# Mutating a nanobody against a Streptococcus phage-related protein

The target was a phage-related protein from Streptococcus.

Target sequence: MHTIYFYKDKHGNQPVLDYMKELASLNSKDSRIKLNKLNDYIELLSQQGTRAGEPYIKHLEAEIWELRPLRDRILFVAWIDGSFVLLHHFVKKTQKTPRREIEKAKRELQDLKERGLKDEE

Starting nanobody, numbered sequentially along its chain: EVQLVESGGGLVQAGGSLRLSCAASGFTVSDHYMYWYRQAPGKQRVVVASINAGGSTTYSNSVKGRFTISRDNAKNTVYLQMNSLKPEDTAVYYCARSAITEVRLEKHWGQGTQVTVSS

All structures and binding outcomes here were computed, and none was measured.

## CDR3 and the target's N-terminal strand

In round 1, with L105F/K107Y, predicted binding went down sharply from the starting design. Binder L105 had paired backbones with target I4 and lain against target I4 and E43, while binder K107 had touched target M1 and formed a salt bridge with target E43. The variant could not be placed reliably. Two aromatic rings may have fitted poorly here, but their effects could not be separated.

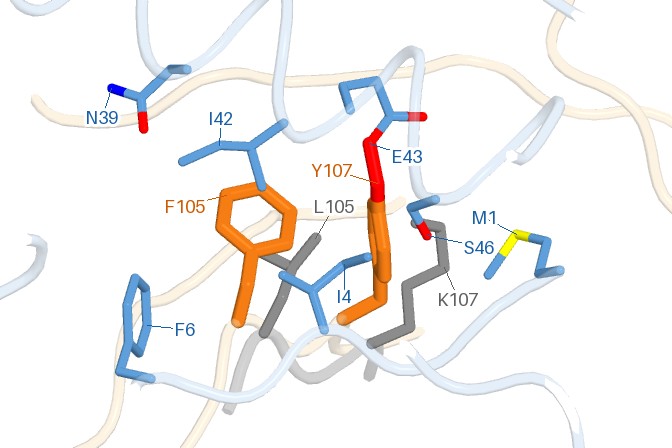
L105F/K107Y near target M1, I4, I42 and E43, with old side chains gray, new ones orange and target residues blue. Only one of the repeated predictions is pictured each time, with dashes for its possible hydrogen bonds; the text follows the consensus of the predictions, so the two can differ.

Round 2's variant, R104W/K107R, had much lower predicted affinity than the running best. Binder R104 had rested on target Y5, and binder K107 had paired with target E43. No dependable binding mode emerged, so keeping a positive charge at binder position 107 was apparently not enough in this combination.

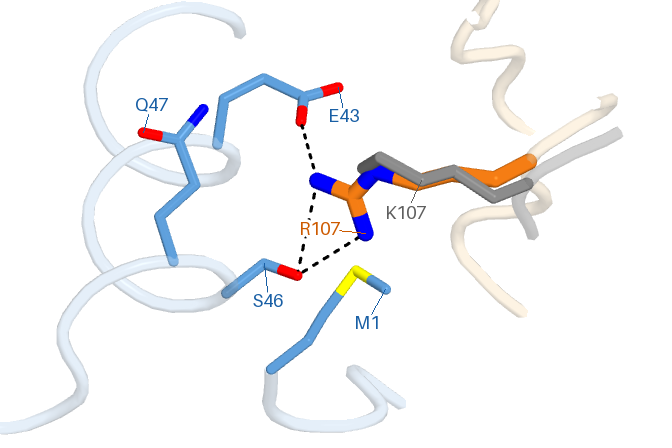
K107R beside target M1, E43, S46 and Q47.

Applied in round 3, E102P/R104K was predicted to benefit binding, and it became the running best. Binder P102 kept the backbone hydrogen bond to target Q14, a contact that needs no glutamate side chain. Binder K104 stayed on target Y5 and also reached target T3, while binder L105 lost contact with target E43. Proline may have stiffened the loop in a useful shape, although neither mutation was tested alone.

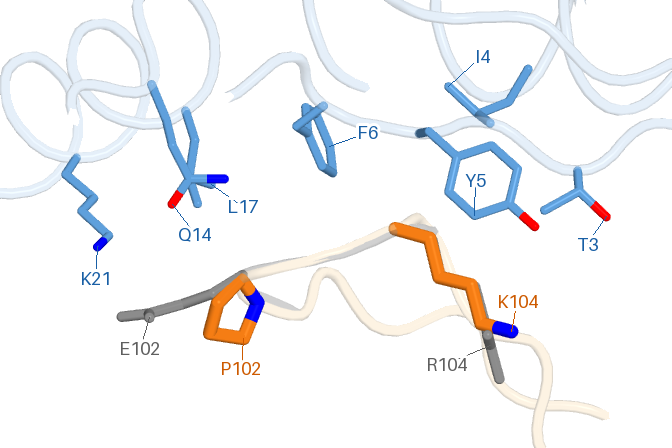
E102P/R104K with target T3, Y5, F6 and Q14.

Introduced into the running best in round 4, I100M/P102W produced a large loss in modelled binding. Binder I100 had nestled against target F6 and M20, and the backbone of binder P102 had bonded to target Q14. The new complex was too uncertain to read. A flexible methionine might have fitted the hydrophobic patch less well, or a bulky tryptophan might have disturbed the loop.

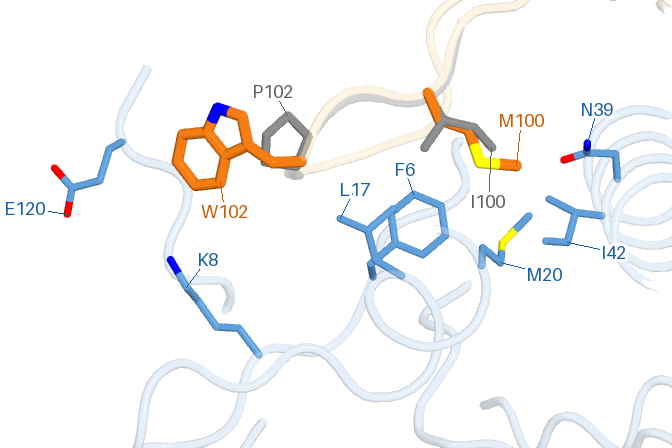
I100M/P102W near target F6, K8, L17 and M20.

## CDR1, CDR3 and the target's helices

In round 5, D31E/Y33R/K107W moved computed binding strongly upward, and all three mutations were carried forward. Binder R33 replaced tyrosine's hydrogen bond to target D40 with a salt bridge, giving up the ring's packing against target D40 and E43. Binder W107 lost lysine's salt bridge but spread across target M1, E43, S46 and Q47 and hydrogen-bonded to that serine. Binder position 31 made no lasting contact before or after.

Nearby, binder Y35 gained packing and a hydrogen bond with target Q47, and binder S98 settled against target E43. Arginine plausibly suited the acidic helix, and the indole offered both a broad surface and a hydrogen-bond donor, but their shares of the gain were unknown.

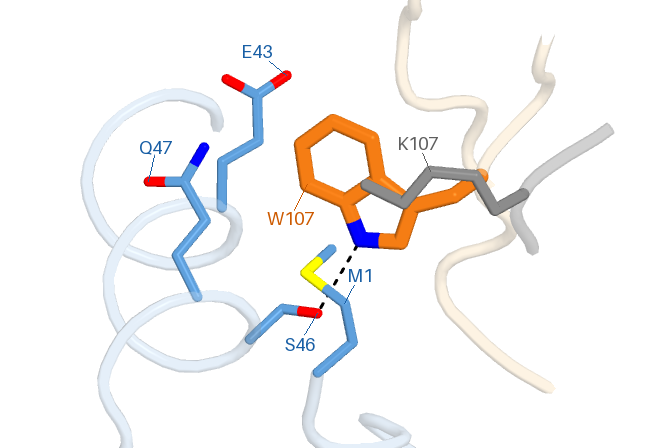
K107W among target M1, E43, S46 and Q47.

Round 6's R33S/A53T/A99V was predicted to be an affinity-reducing change. Binder S33 made a hydrogen bond to target D40 in place of the salt bridge, and binder Y35 lost its bond to target Q47. Binder T53 newly touched and hydrogen-bonded to target N36, while binder position 99 stayed off the target. The added contact may have been too little to repay the lost charge pair.

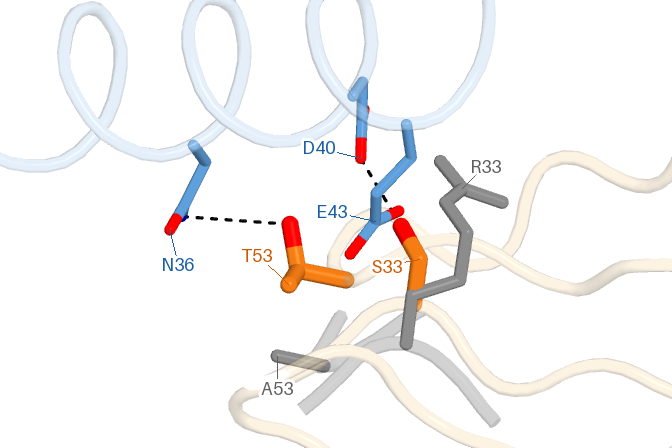
R33S/A53T facing target N36, D40 and E43.

With I100W/K104D in round 7, expected binding fell steeply. Binder I100 had sat on target F6 and M20, and binder K104 on target Y5, but the variant found no convincing placement. Tryptophan may have been too large for the patch, and aspartate lacks the long aliphatic stem that lysine can lay along a ring.

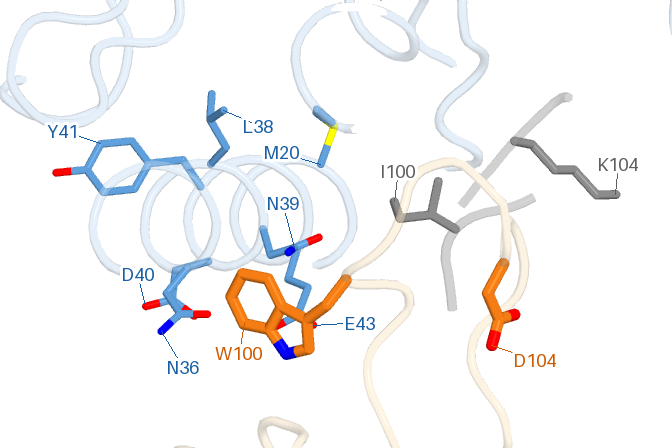
I100W/K104D laid onto the earlier design's pose, near target M20, N36, N39 and E43.

For Y35Q/I100Y/L105F in round 8, predicted affinity was far lower than for the running best. Binder Y35 had hydrogen-bonded to target E43 and Q47, and binder I100 had covered target F6 and M20. Binder L105 by now lay against target I4, I42 and E43. The variant's contacts could not be assigned, though crowding by the new rings was one possible cause.

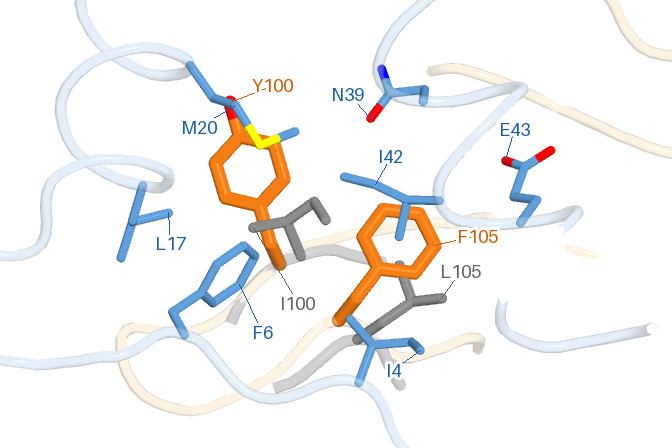
I100Y/L105F among target I4, F6, M20 and I42.

In round 9, Y35T/V103K was predicted to be detrimental to binding. Binder T35 only grazed target E43, without tyrosine's bonds to target E43 and Q47. Binder Y37 also let go of target M1 and Q47, and binder L105 of target I42. Binder K103 kept valine's contacts with target Y5, F6 and D119 and added a salt bridge to that aspartate, while binder R33 gained contacts with target N39 and E43, including another salt bridge. The new charge pairs apparently did not make up for the losses.

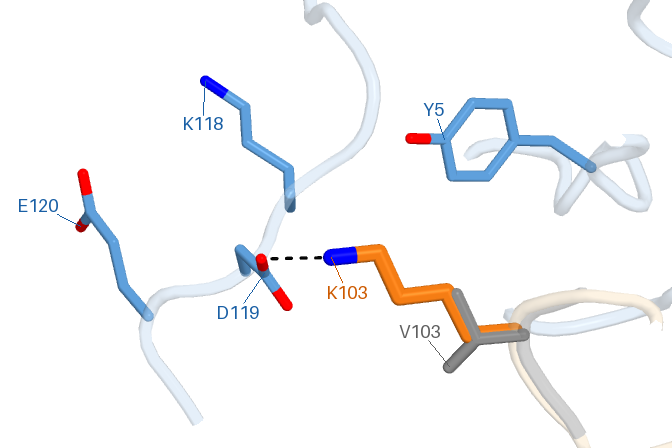
V103K beside target Y5, D119 and E120.

Round 10 introduced Y35N/W107M, which produced a loss in computed binding. Binder N35 hardly reached target E43, and binder M107 touched only that residue out of tryptophan's broad footprint. Binder Y37 and S98 lost contacts too. Binder R33 picked up target N39 and E43, and binder N52 bonded to target N36, but the smaller side chains probably left too much of the helix uncovered.

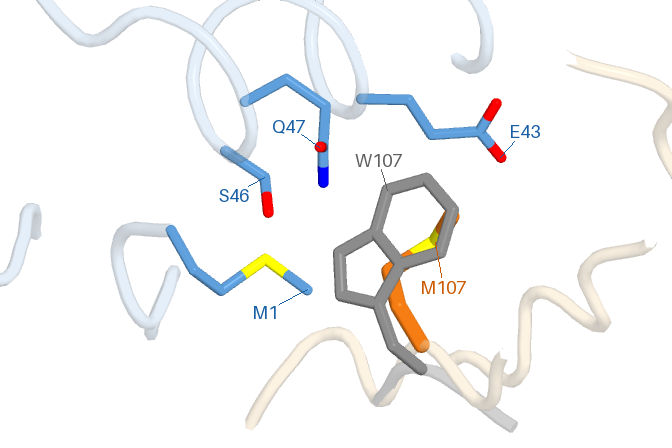
W107M with target M1, E43, S46 and Q47.

## The three CDRs around the interface

After H32Y/G54E/K104G in round 11, modelled binding moved far downward. Binder H32 and G54 had made no persistent contact, while binder K104 had leaned on target Y5. No reliable complex was available to explain the drop. Glycine would have removed that packing and could have loosened CDR3, but the other mutations might also have contributed.

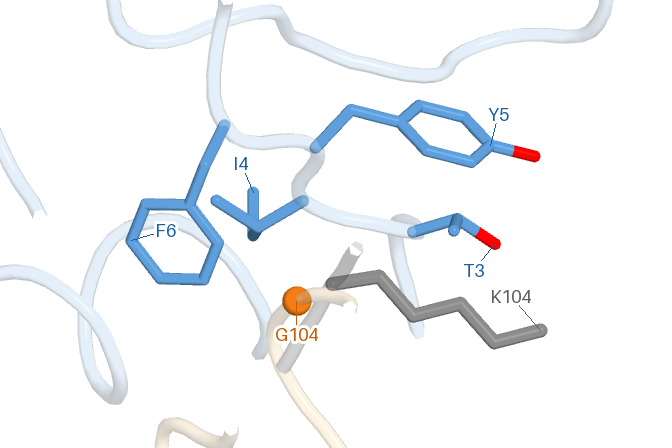
K104G laid onto the earlier design's pose, alongside target T3, I4, Y5 and F6.

Y35F/V103K, in round 12, was a strongly affinity-reducing change in the prediction. Binder F35 still lay against target E43 but, lacking the hydroxyl, bonded to neither target E43 nor Q47. Binder F35 and W107 both lost their packing with target Q47, while binder R33 again gained target N39 and E43. Binder K103 held target Y5 and F6, this time without touching target D119.

This variant differed from round 9's only at binder position 35, which suggested that a ring alone could not stand in for tyrosine. The contacts did not clearly explain why phenylalanine fared worse than threonine.

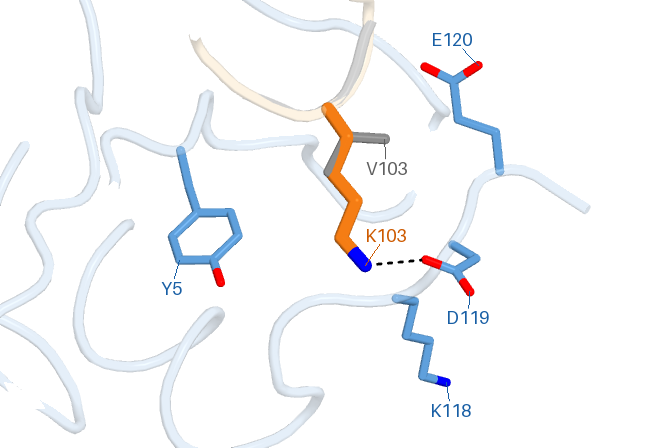
V103K near target Y5, K118 and D119.

With G54E/A99V in round 13, predicted binding went up, and both mutations entered the running best. Binder E54 hydrogen-bonded to target N36, where glycine had made no stable contact, and a carboxylate is a natural acceptor for an asparagine amide. Binder V99, like the alanine before it, had no regular target partner, so any effect was probably on loop shape. Each mutation had already appeared in a losing combination, and neither was isolated.

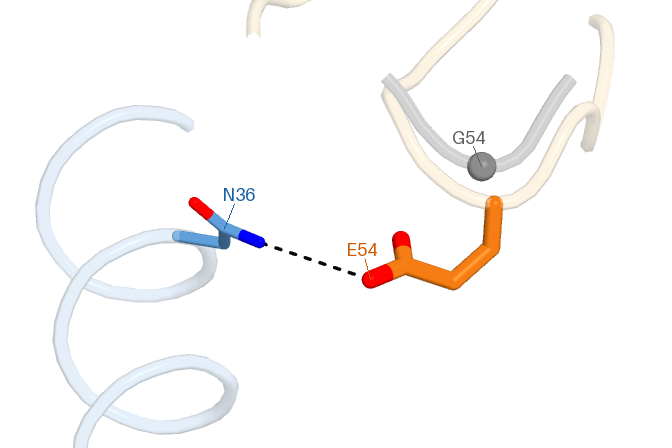
G54E opposite target N36.

## CDR3 and its neighbours between strand and helix

Round 14's T101S/P102R/L105P had much lower computed affinity than the running best. Binder T101 had only brushed target F6 and L17, whereas binder P102 and L105 had made backbone hydrogen bonds to target Q14 and I4, respectively. The variant's position on the target was unresolved. Proline has no backbone NH, so at binder position 105 it may have broken the strand pairing.

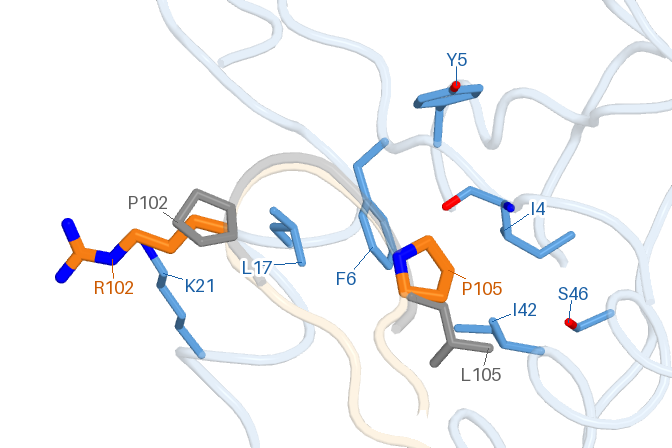
P102R/L105P laid onto the earlier design's pose, with target I4, Y5, F6 and L17.

Applied in round 15, P102D/W107Y was predicted to harm binding greatly. Binder D102 preserved the backbone bond to target Q14. Binder Y107 touched target M1 and E43 and hydrogen-bonded to the latter, but missed target S46 and Q47. Binder Y35 also lost target Q47, and binder S98 its packing with target E43. Reduced helix coverage, a looser loop or both seemed to outweigh a new salt bridge between binder E54 and target R32.

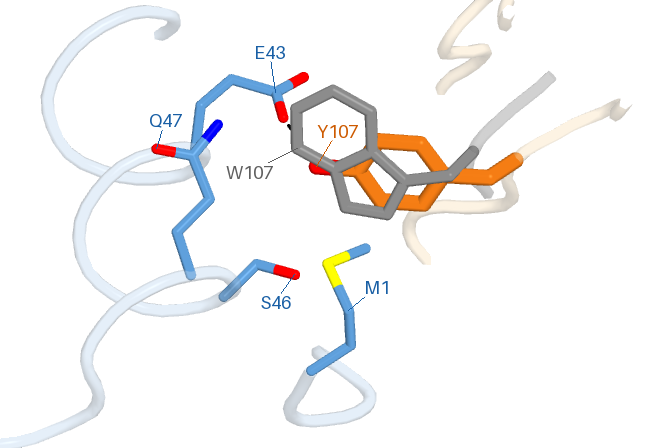
W107Y beside target M1, E43, S46 and Q47.

Introducing Y35H/P102I in round 16 produced a loss in expected binding. Binder I102 kept the backbone bond to target Q14, but binder H35 scarcely met target E43 and made neither of tyrosine's hydrogen bonds. Binder Y37 left target M1 and traded its bond to target Q47 for simple packing. Binder R33 once more engaged target N39 and E43, apparently without replacing what the tyrosines had supplied.

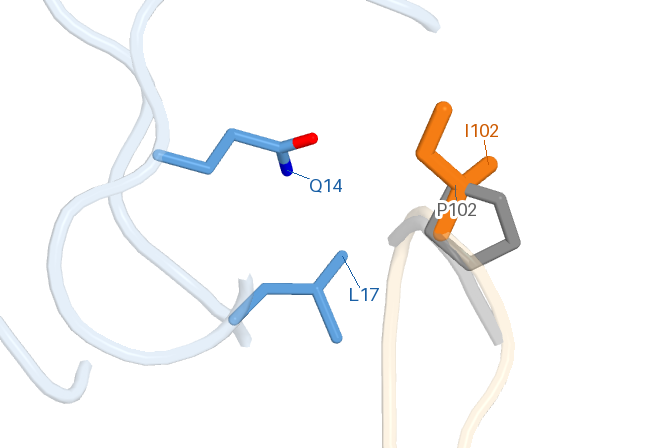
P102I next to target Q14 and L17.

In round 17, L105Y/W107S moved predicted binding steeply downward. Binder L105 had fitted against target I4, I42 and E43, and binder W107 had spanned target M1 and the end of the helix. No trustworthy arrangement was found for the variant. Tyrosine may have overfilled the leucine site, while serine was probably too small to replace the indole.

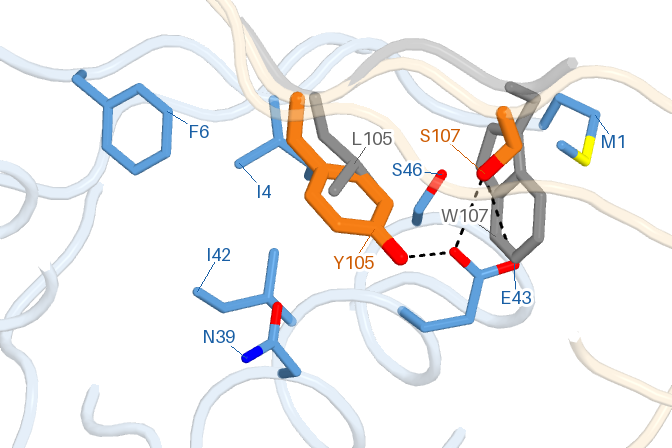
L105Y/W107S among target M1, I4, I42, E43 and S46.

Round 18's S98H/W107L was computed to be a strongly affinity-reducing change. Binder H98 touched target E43 without serine's hydrogen bond, and binder L107 retained only target M1. Binder Y35 lost target Q47, and binder Y37 lost target M1. As in rounds 10 and 15, replacing the tryptophan coincided with losses among its neighbours, suggesting that these contacts supported one another.

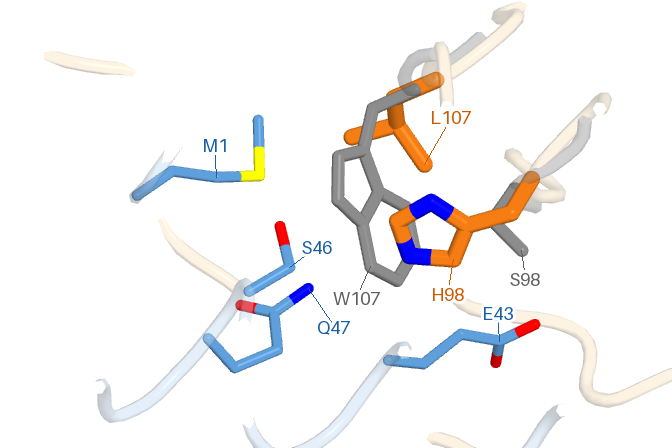
S98H/W107L near target M1, E43, S46 and Q47.

With A53P/V103Q in round 19, predicted binding stayed about level, and the running best was retained. Binder P53, like alanine, only skimmed target N36. Binder Q103 lost valine's packing on target Y5 but kept the backbone pairing with target F6, which may have mattered more than the side chain.

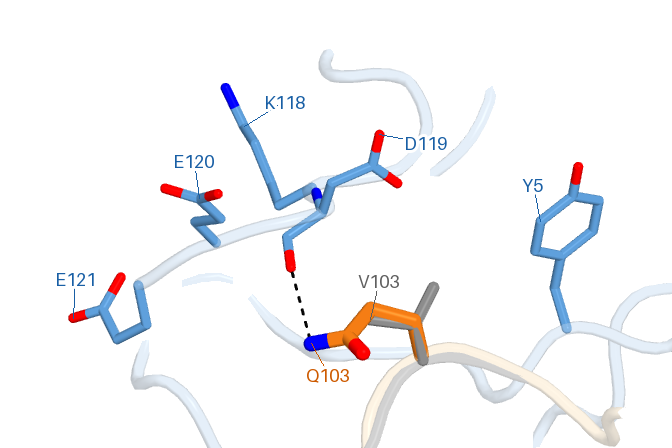
V103Q with target Y5, K118, D119 and E120.

## The whole interface

The overall best design carried D31E/Y33R/G54E/A99V/E102P/R104K/K107W, from rounds 3, 5 and 13. It was predicted to bind far better than the starting nanobody, and its interface was modelled with confidence.

Final sequence: EVQLVESGGGLVQAGGSLRLSCAASGFTVSEHRMYWYRQAPGKQRVVVASINAEGSTTYSNSVKGRFTISRDNAKNTVYLQMNSLKPEDTAVYYCARSVITPVKLEWHWGQGTQVTVSS

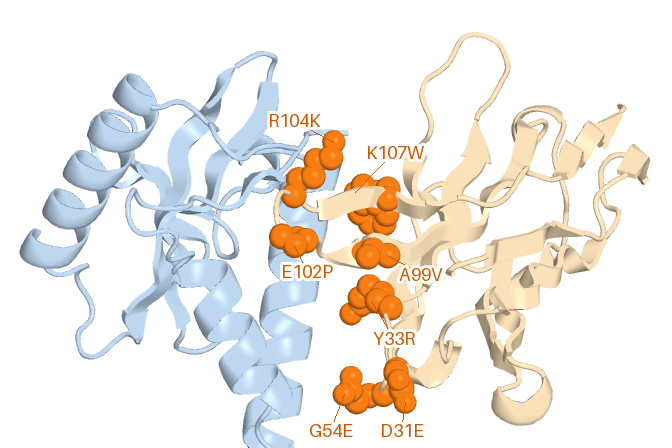
The whole final complex, with the target pale blue, the binder pale orange and side chains that differ from the start as orange spheres.

Mutations always came in groups, so the preferences at single positions remained inferences. Along the target's strand, the predictions favored a CDR3 that paired backbones through binder V103 and L105 with target F6 and I4. They favored branched aliphatic side chains beside it, with binder I100 on target F6 and M20, and binder L105 on target I4 and I42. Proline at binder position 102 and lysine at 104, against target Y5, did well together.

Along the helix, they favored binder R33 opposite target D40, binder Y35 with its hydroxyl reaching target E43 and Q47, and the small binder S98 bonded to target E43. Binder W107 provided broad coverage from target M1 to S46 and Q47, supported by framework Y37, V47 and W109 of the binder. Binder E54, introduced with V99, added an acceptor for target N36.

The predictions disfavored combinations that put aromatic rings at binder positions 100 or 105, proline at 105, or glycine or aspartate at 104, and all those that replaced binder Y35 or W107. Extra salt bridges elsewhere never rescued a variant that had given up either of those two aromatic residues.